The target is a CpsB/CapC family capsule biosynthesis tyrosine phosphatase from Bacteroides, and the sequence shown may be just one domain of it. Its site is a broad surface of strands, helices and loops, with aromatic, aliphatic and charged side chains.

Target sequence: MILSSLVHTDFQPYLLPNTDAWALPEDKALDLLAYLEQQGVRQIYCVPPVKVENEGNASSFLKDAFQYLQQQYSGNISLRLSARYRLDEGFPALLEKGDLLAIGGGKELLVDVSPLKQPEGLSEMIHAICRSGYIPVLMQPERSLYWGTEDYLHLRESGCRLMLNLYSLFGYNGDGALNYSRMLLKK

The binder is a 68-residue minibinder with two strands followed by three helices.

Starting sequence: MIMLTIPYPGGALYIETDSEDVEEILEELREFIKSPKFPEMMEYIRELYKENVENFEELEEEYFGIRR

Computed backbone of the complex, before any changes:
Amino acid sequence: MILSSLVHTDFQPYLLPNTDAWALPEDKALDLLAYLEQQGVRQIYCVPPVKVENEGNASSFLKDAFQYLQQQYSGNISLRLSARYRLDEGFPALLEKGDLLAIGGGKELLVDVSPLKQPEGLSEMIHAICRSGYIPVLMQPERSLYWGTEDYLHLRESGCRLMLNLYSLFGYNGDGALNYSRMLLKK
Amino acid sequence: MIMLTIPYPGGALYIETDSEDVEEILEELREFIKSPKFPEMMEYIRELYKENVENFEELEEEYFGIRR
């Protein structure tokens, strides 16, 4: 066991059966859980995507799917339910409704953006999340190649926390992503 | 504080540490990724999704895997 002390938690968007076209069937989800436990994973946040392309993932449905998997799972990984919210045209209505699944039942709201196009009204959505009492945690922001260093700094100053992709820090996603991720890491 | 992940098809490993030494953390993570365990994990997970999920290539392209 060489570096498992640094890697105990996993974020799993496709673990809950029937919550996405890419979700594993139940028996394979349980196989994956057993495998990850053997590798040293101790906690999993189930974070099924919630976006306009996947309207069926209302919080009540996700809670039911999670409860079912939890009932079938007999291992020792701590399973927690959250969601990964796409900051798209459907998100403001979800925020207004107020039934959001924050990380660990706390205030951190896991979000992402389209890698292809900056969403309209992004600043307004970030501020709205903060005004609602959440802390937006933006997953893999450096994959959105339409942003530069000043955009990342602005996001952090607006109250966003950034969840960076390790491969960007090693240069696998190009020199731009390397430079931005190294700068963000030092701040 | 910065939050760090190792993405892979179907998920993302989250890095947890009390260390303030960023370069030491990066060195340890580089060694983990180079270890035989990491590609074995990645292959197991990749095959699990490939055999059980339609349009697996689209999943790899979205948000979870190695950049193409």
């Amino acid at each position: 066991m060489i570096l498992s002390s640094l890697v105990h938690t996993d974020f799993q968007p496709y673990l809950l059966p029937n919550t996405d076209a890419w979700a594993l069937p139940e028996d394979k989800a349980l196989d994956l859980l057993a495998y990850l436990e053997q590798q040293g994973v101790r906690q999993i946040y189930c974070v099924p995507p919630v976006k306009v392309e996947n309207e069926g993932n209302a919080s009540s449905f996700l809670k039911d799917a999670f409860q079912y998997l939890q009932q079938q799972y007999s291992g020792n990984i701590s399973l927690r339910l959250s969601a990964r919210y796409r900051l798209d045209e459907g998100f403001p209505a979800l925020l207004e409704k107020g039934d959001l699944l924050a990380i660990g039942g706390g205030k951190e709201l896991l979000v992402d953006v389209s890698p292809l196009k900056q969403p309209e009204g992004l600043s307004e959505m970030i501020h709205a999340i903060c005004r609602s009492g959440y802390i937006p945690v933006l997953m893999q922001p450096e994959r959105s190649l339409y942003w530069g260093t000043e955009d990342y700094l602005h996001l952090r100053e607006s109250g966003c926390r950034l969840m960076l992709n390790l491969y960007s820090l090693f240069g696998y996603n190009g020199d731009g992503a390397l430079n931005y991720s190294r700068m963000l890491l030092k701040k | 504080m910065i939050m760090l992940t190792i993405p892979y098809p179907g998920g993302a490993l989250y890095i947890e540490t009390d260390s303030e030494d960023v370069e030491e953390i990066l060195e340890e993570l580089r060694e983990f990724i180079k270890s035989p365990k990491f590609p074995e994990m990645m292959e197991y997970i990749r095959e699990l999704y490939k055999e059980n999920v339609e349009n697996f290539e689209e999943l790899e392209e979205e948000y979870f895997g190695i950049r193409r």

All structures and outcomes here are a model's predictions, plausible but untested by experiment. Each step alters the working design, the best so far, and is compared with it.

The first step changes leucine 26 to alanine in the binder's first helix, where the leucine rests against target Phe170. Consider this change, which tends to worsen predicted binding. Alanine makes no lasting contact, and binder Arg30 and Ile33 also lose Phe170, suggesting that the leucine supports a hydrophobic cluster around that ring. The change is dropped.

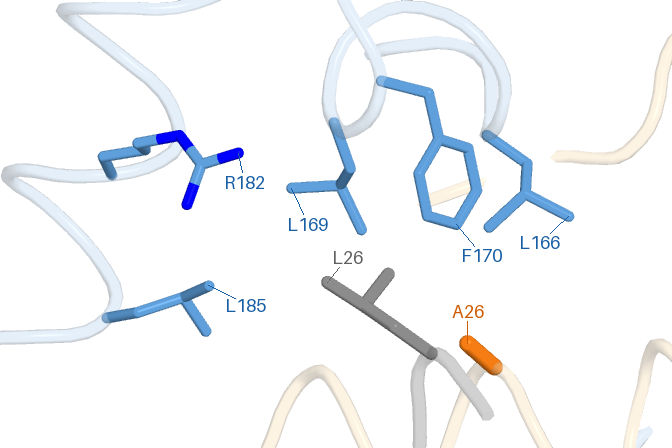
Leucine 26 to alanine near target Leu169 and Phe170, with the old side chain gray, the new one orange and target residues blue. The close-ups each come from a single predicted structure, whose polar contacts are dashed; some don't hold up in repeat predictions, and the text doesn't count them.

Step two changes leucine 4 to threonine, isoleucine 15 to valine and glutamate 23 to arginine. The old residues respectively touch target Leu169, graze Leu6 and Val7, and pair with Arg182. The predicted binding verdict for the trio: worsened, so it is discarded. Thr4 hydrogen-bonds to the target backbone at Leu164 and Leu166, Val15 stays marginal, and Arg23 finds no partner. Losing the salt bridge or the leucine's packing could be responsible.

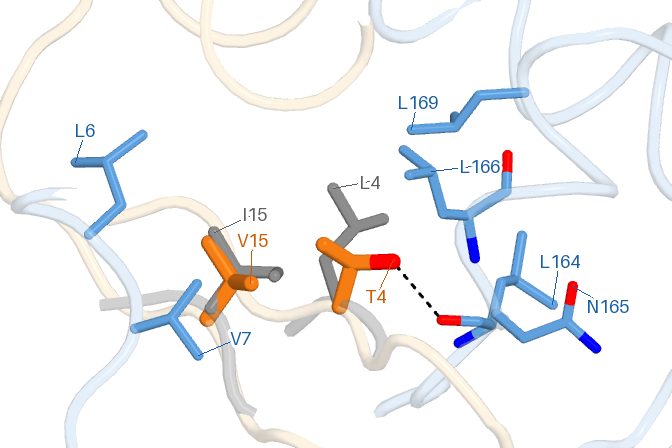
Leucine 4 to threonine and isoleucine 15 to valine, with target Leu6, Val7, Leu164 and Leu166.

Step three changes isoleucine 6 to phenylalanine, phenylalanine 38 to leucine and glutamate 62 to phenylalanine. Ile6 touches target Leu166 and Tyr167, Phe38 shares that tyrosine, and Glu62 meets target Trp22 and Arg143. The modelled outcome for engagement of the target is a large loss, and nothing is kept. Both new phenylalanines retain their predecessors' contacts, but Leu38 loses the tyrosine, so missing aromatic packing is one possible cause.

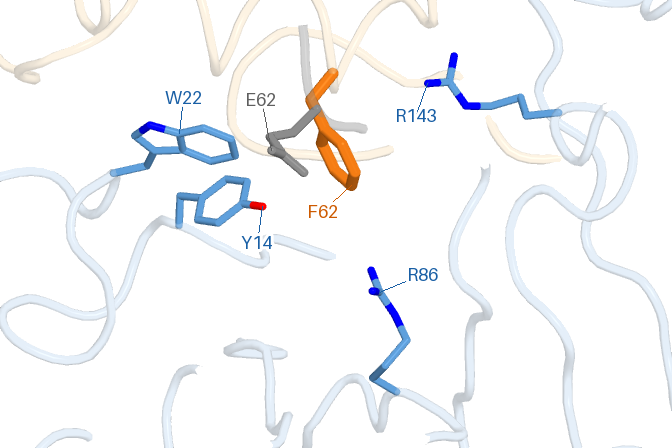
Glutamate 62 to phenylalanine, with target Trp22, Arg86 and Arg143.

Step four changes isoleucine 2 to valine, leucine 4 to lysine and glutamate 58 to arginine. Ile2 lies among target Leu164, Leu184 and Leu185, Leu4 against target Leu169, and Glu58 against target Trp22. Consider this set, which tends to weaken computed binding and is dropped. Val2 keeps only target Leu184, Lys4 shifts to target Leu166 and Leu185, and Arg58 merely brushes the tryptophan. Thinner hydrophobic packing may explain the loss.

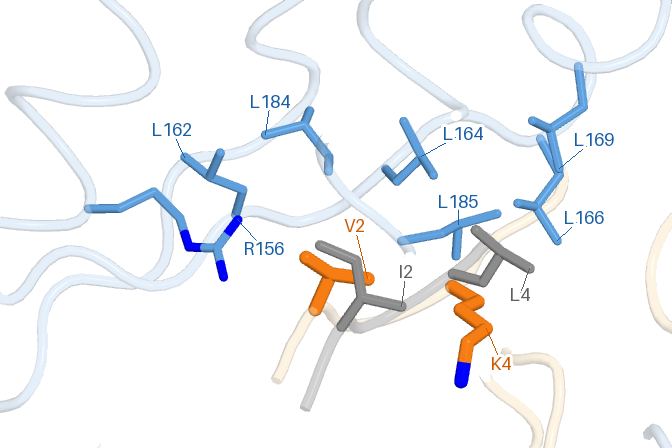
Leucine 4 to lysine and isoleucine 2 to valine, with target Leu166, Leu169, Leu184 and Leu185.

Step five changes methionine 3 to leucine in the binder's first strand, where methionine spans target Val137, Arg161 and Met163. The predicted binding verdict: worsened, so methionine stays. Leucine preserves the backbone hydrogen bonds but packs against Met163 alone, probably because its shorter, branched side chain lacks the reach.

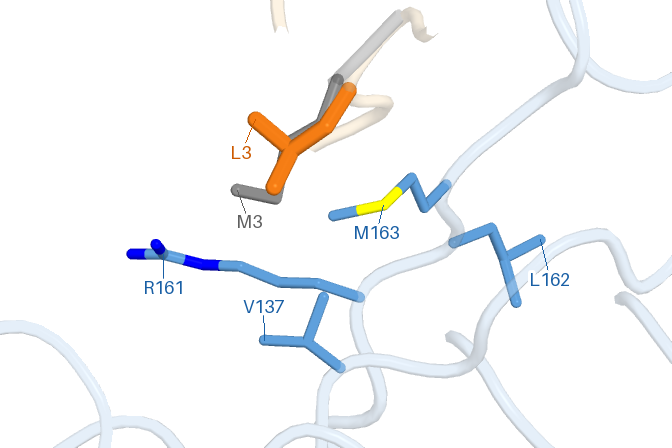
Methionine 3 to leucine, with target Val137, Arg161 and Met163.

Step six changes leucine 29 to valine, at a first-helix position touching target Leu6 and Leu166. The computed outcome for engagement is a loss, and leucine remains. Valine trades target Leu6 for Phe170, while binder Ile33 loses target Leu166. Being shorter and less suited to helices, valine may fill this space poorly.

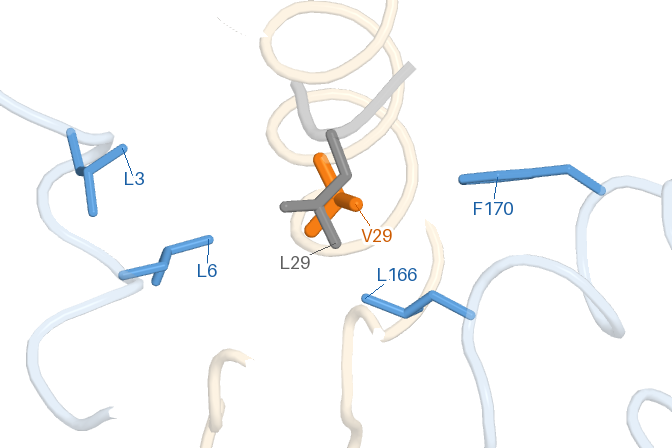
Leucine 29 to valine, with target Leu6, Leu166 and Phe170.

Step seven changes glutamate 16 to glutamine, glutamate 62 to phenylalanine and tyrosine 63 to isoleucine. Glu16 hydrogen-bonds to target Leu6 and Thr9, Glu62 meets target Trp22 and Arg143, and Tyr63 skims target Arg84, Gln140 and Arg143. Consider these changes, which tend to leave predicted binding alone and are not adopted. Gln16 disengages, Phe62 retains the old contacts and Ile63 stays peripheral. Phe62 thus seems an unlikely sole cause of the loss in step three.

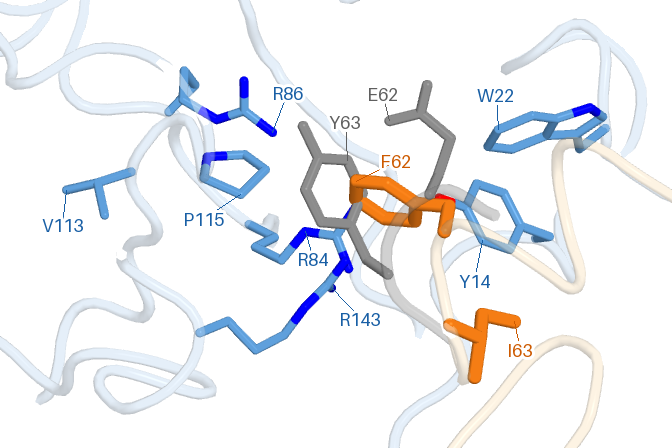
Glutamate 62 to phenylalanine and tyrosine 63 to isoleucine, with target Trp22, Arg84 and Arg143.

Step eight changes threonine 5 to leucine in the first strand. The threonine touches target Met163, pairs its backbone with Leu164 and Leu166, and adds a side-chain hydrogen bond to the Leu164 backbone. The predicted binding verdict: improved, and Leu5 joins the working design. Leucine gives up the side-chain bond but keeps the pairing and reaches target Met139 as well as Met163. Nonpolar packing against these methionines apparently outweighs the lost bond.

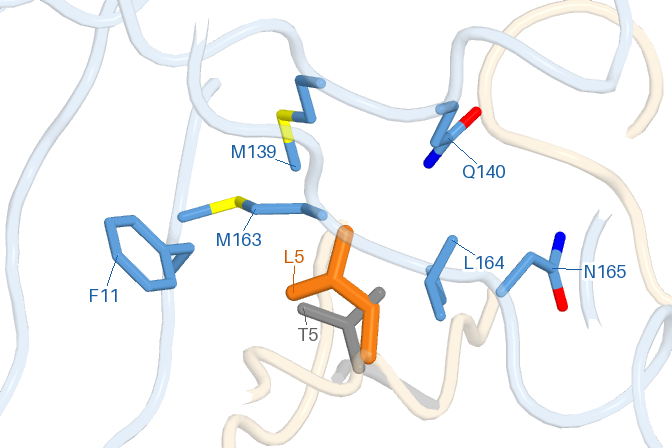
Threonine 5 to leucine, with target Met139, Met163 and Leu164.

Step nine changes leucine 26 to glutamate, leucine 29 to aspartate and leucine 59 to valine. On the target, the first touches Phe170, the second Leu166, and the third Tyr14 and Trp22. The modelled outcome for engagement is a large loss, so the leucines stay. Those contacts persist, and Glu26 even gains a salt bridge with target Arg182. Both acids, however, lie against target Phe170, where shedding their bound water is probably costly.

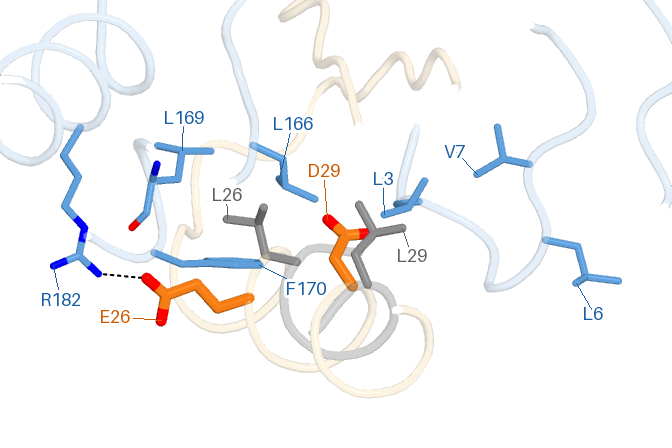
Leucine 26 to glutamate and leucine 29 to aspartate, with target Leu166, Phe170 and Arg182.

Step ten changes leucine 48 to isoleucine in the second helix, against target Leu24, Lys28 and Leu32. Consider this swap, which is expected to leave binding much as it is. Isoleucine loses the lysine but holds both target leucines, which may be enough. The working design keeps Leu48.

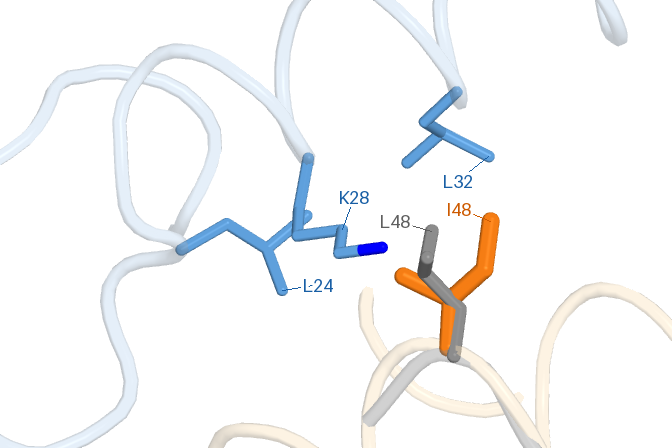
Leucine 48 to isoleucine, with target Leu24, Lys28 and Leu32.

Step eleven changes tyrosine 49 to phenylalanine, leucine 59 to methionine and tyrosine 63 to serine. All three touch target Tyr14, along with target Leu24, Trp22 and Pro13 respectively. The computed binding verdict: improved, and all three carry forward. Phe49 adds target Leu32, Met59 keeps both aromatic partners, and the Ser63 backbone hydrogen-bonds to target Gln140. Binder Glu62 gains a salt bridge with target Arg143, though it also nears the like-charged Asp112. Removing the hydroxyl at position 49 may suit the nearby leucines, but no single change can be credited.

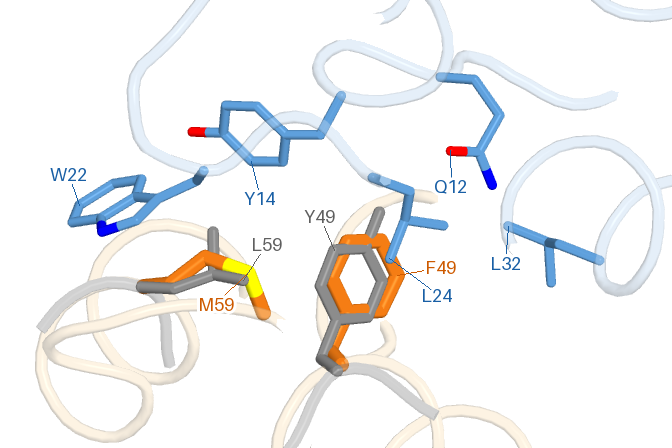
Tyrosine 49 to phenylalanine and leucine 59 to methionine, with target Tyr14, Trp22, Leu24 and Leu32.

Step twelve changes leucine 4 to glutamine, phenylalanine 38 to leucine and asparagine 52 to glutamine. Leu4 now only grazes target Leu164 and Leu169, Phe38 brushes target Tyr167, and Asn52 rests on target Pro25 and Lys28. The predicted outcome for engagement is a large loss, and the set is dropped. Gln4 meets target Leu166, Leu38 stays marginal, and Gln52 spreads along the target loop from Trp22 to Pro25. Binder Met3 and Pro7 lose contacts, hinting at a disturbed first strand.

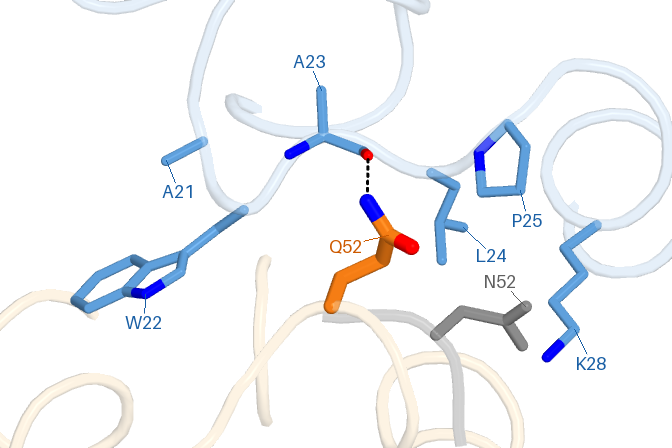
Asparagine 52 to glutamine, with target Trp22, Ala23, Pro25 and Lys28.

Step thirteen changes leucine 4 to alanine, glutamate 23 to aspartate and phenylalanine 49 to histidine. The first two have little or no contact, whereas Phe49 sits among target Tyr14, Leu24 and Leu32. Consider this combination, which sharply worsens predicted binding and is discarded. Ala4 touches target Leu166, Asp23 remains free, and His49 keeps only target Leu24. A polar ring may suit that patch poorly, though binder Leu5 also loses target Met139.

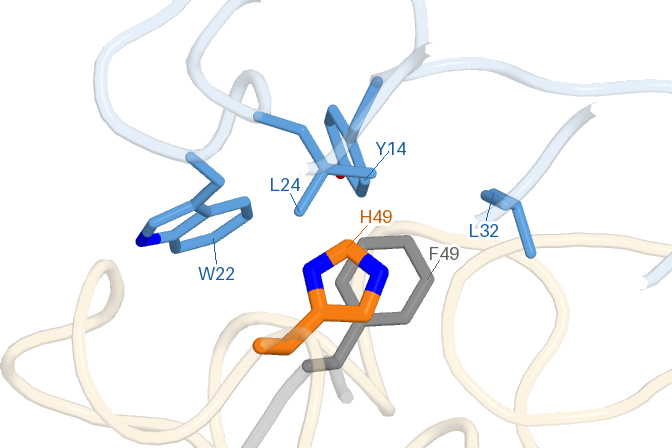
Phenylalanine 49 to histidine, with target Tyr14, Leu24 and Leu32.

Step fourteen changes methionine 3 to arginine, where methionine covers target Val137 and Arg161 through Met163. The modelled binding verdict: steady, so methionine is retained. Arginine still packs against target Arg161 and Met163 and forms a salt bridge with target Glu108. Its length and that bridge plausibly offset the lost packing and the like charge of Arg161.

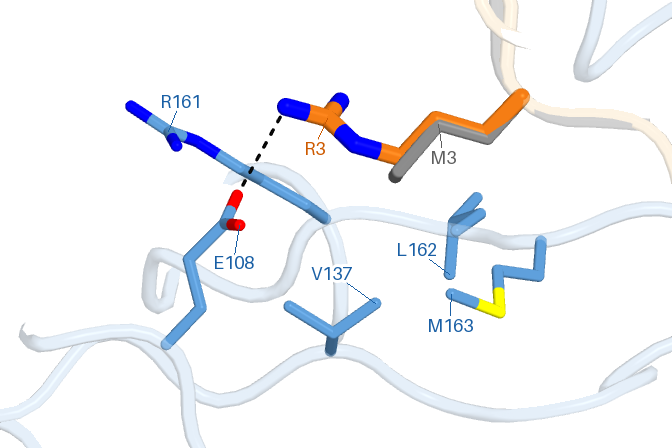
Methionine 3 to arginine, with target Glu108, Arg161 and Met163.

Step fifteen changes valine 22 to isoleucine, isoleucine 33 to alanine and isoleucine 66 to asparagine. These touch target Leu185, Phe170 and Glu142 respectively. The computed outcome for engagement is a large loss, and none is kept. Ile22 adds target Arg182, Ala33 loses contact, and Asn66 moves to target Leu145. Uncovering Phe170 would echo step one, although the cause is not isolated.

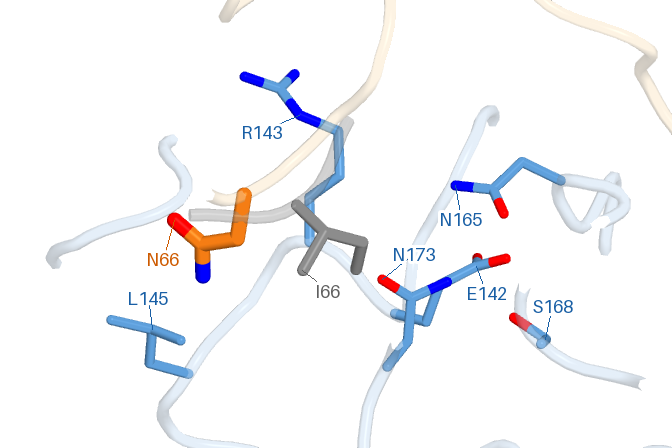
Isoleucine 66 to asparagine, with target Glu142 and Leu145.

Step sixteen changes leucine 4 to tyrosine, alanine 12 to leucine and phenylalanine 38 to tyrosine. Ala12 pairs its backbone with target Phe11, while the other two make only glancing contact. Consider these larger residues, which greatly worsen predicted binding and are dropped. Tyr4 reaches target Leu166, Leu169 and Leu185, Leu12 meets target Met139 and Gln140, and Tyr38 hydrogen-bonds to target Tyr167. Yet binder Met3 loses packing and Leu5 loses target Met139, so the added bulk may displace useful contacts.

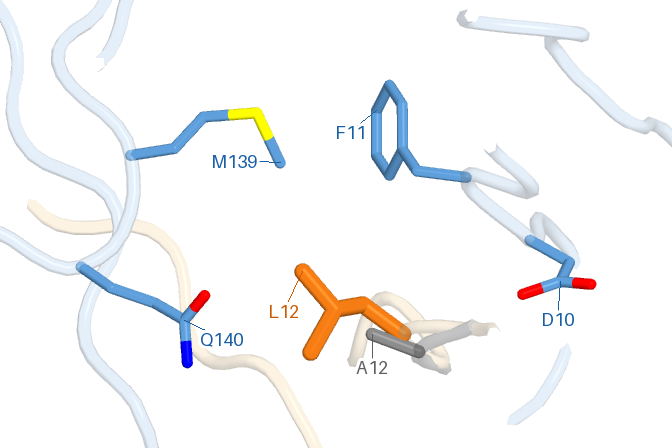
Alanine 12 to leucine, with target Phe11, Met139 and Gln140.

Step seventeen changes methionine 42 to tyrosine, glutamate 62 to alanine and arginine 68 to glutamine. Met42 grazes target Tyr167, Glu62 touches target Trp22 and forms salt bridges with Arg86 and Arg143, and Arg68 skims target Asn173 and Gly174. The predicted binding verdict: steady, leaving the working design as it is. Tyr42 stays marginal, Gln68 has no stable contact, and Ala62 keeps only the tryptophan. The salt bridges seem to add little overall, perhaps because repulsion from target Asp112 offsets them.

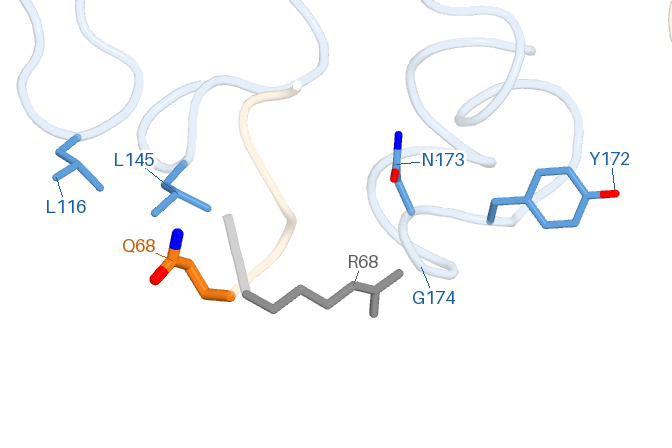
Arginine 68 to glutamine, with target Asn173 and Gly174.

The best design overall comes from step eleven and carries threonine 5 to leucine, tyrosine 49 to phenylalanine, leucine 59 to methionine and tyrosine 63 to serine. It is predicted to bind better than the start, and its interface is modelled with confidence.

Final sequence: MIMLLIPYPGGALYIETDSEDVEEILEELREFIKSPKFPEMMEYIRELFKENVENFEEMEEESFGIRR

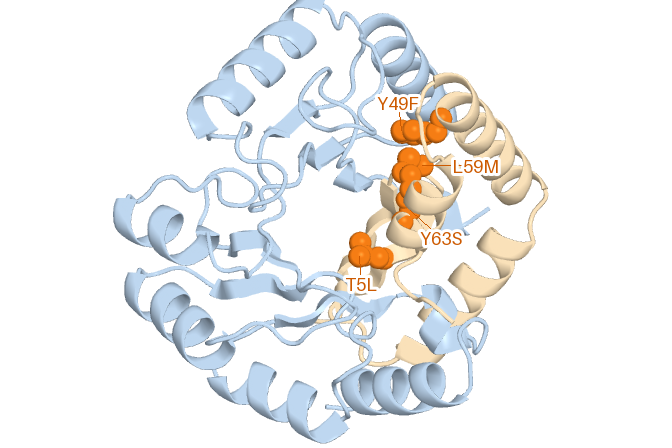
The whole final complex, with the target pale blue, the binder pale orange and side chains that differ from the start as orange spheres.

The predictions favor a binder whose first strand pairs with the target backbone at Leu164 and Leu166. That strand does best with leucine at position 5, against target Met139 and Met163, and a long side chain such as methionine or arginine at position 3. In the first helix, they favor leucines at 26 and 29, and probably isoleucine at 33, to cover target Leu166 and Phe170. Binder Phe49, Met59 and Ser63 are favored as a group, with the first two providing nonpolar packing around target Tyr14. Position 48 accepts leucine or isoleucine, and position 62 appears tolerant.

The predictions disfavor shrinking the first helix's hydrophobic residues or shortening position 3. On the weaker evidence of combined changes, they also argue against acids at 26 and 29, histidine at 49, extra bulk at 12, and replacing binder Leu4 or Phe38. New contacts are not expected to help when they come at the cost of the existing hydrophobic packing.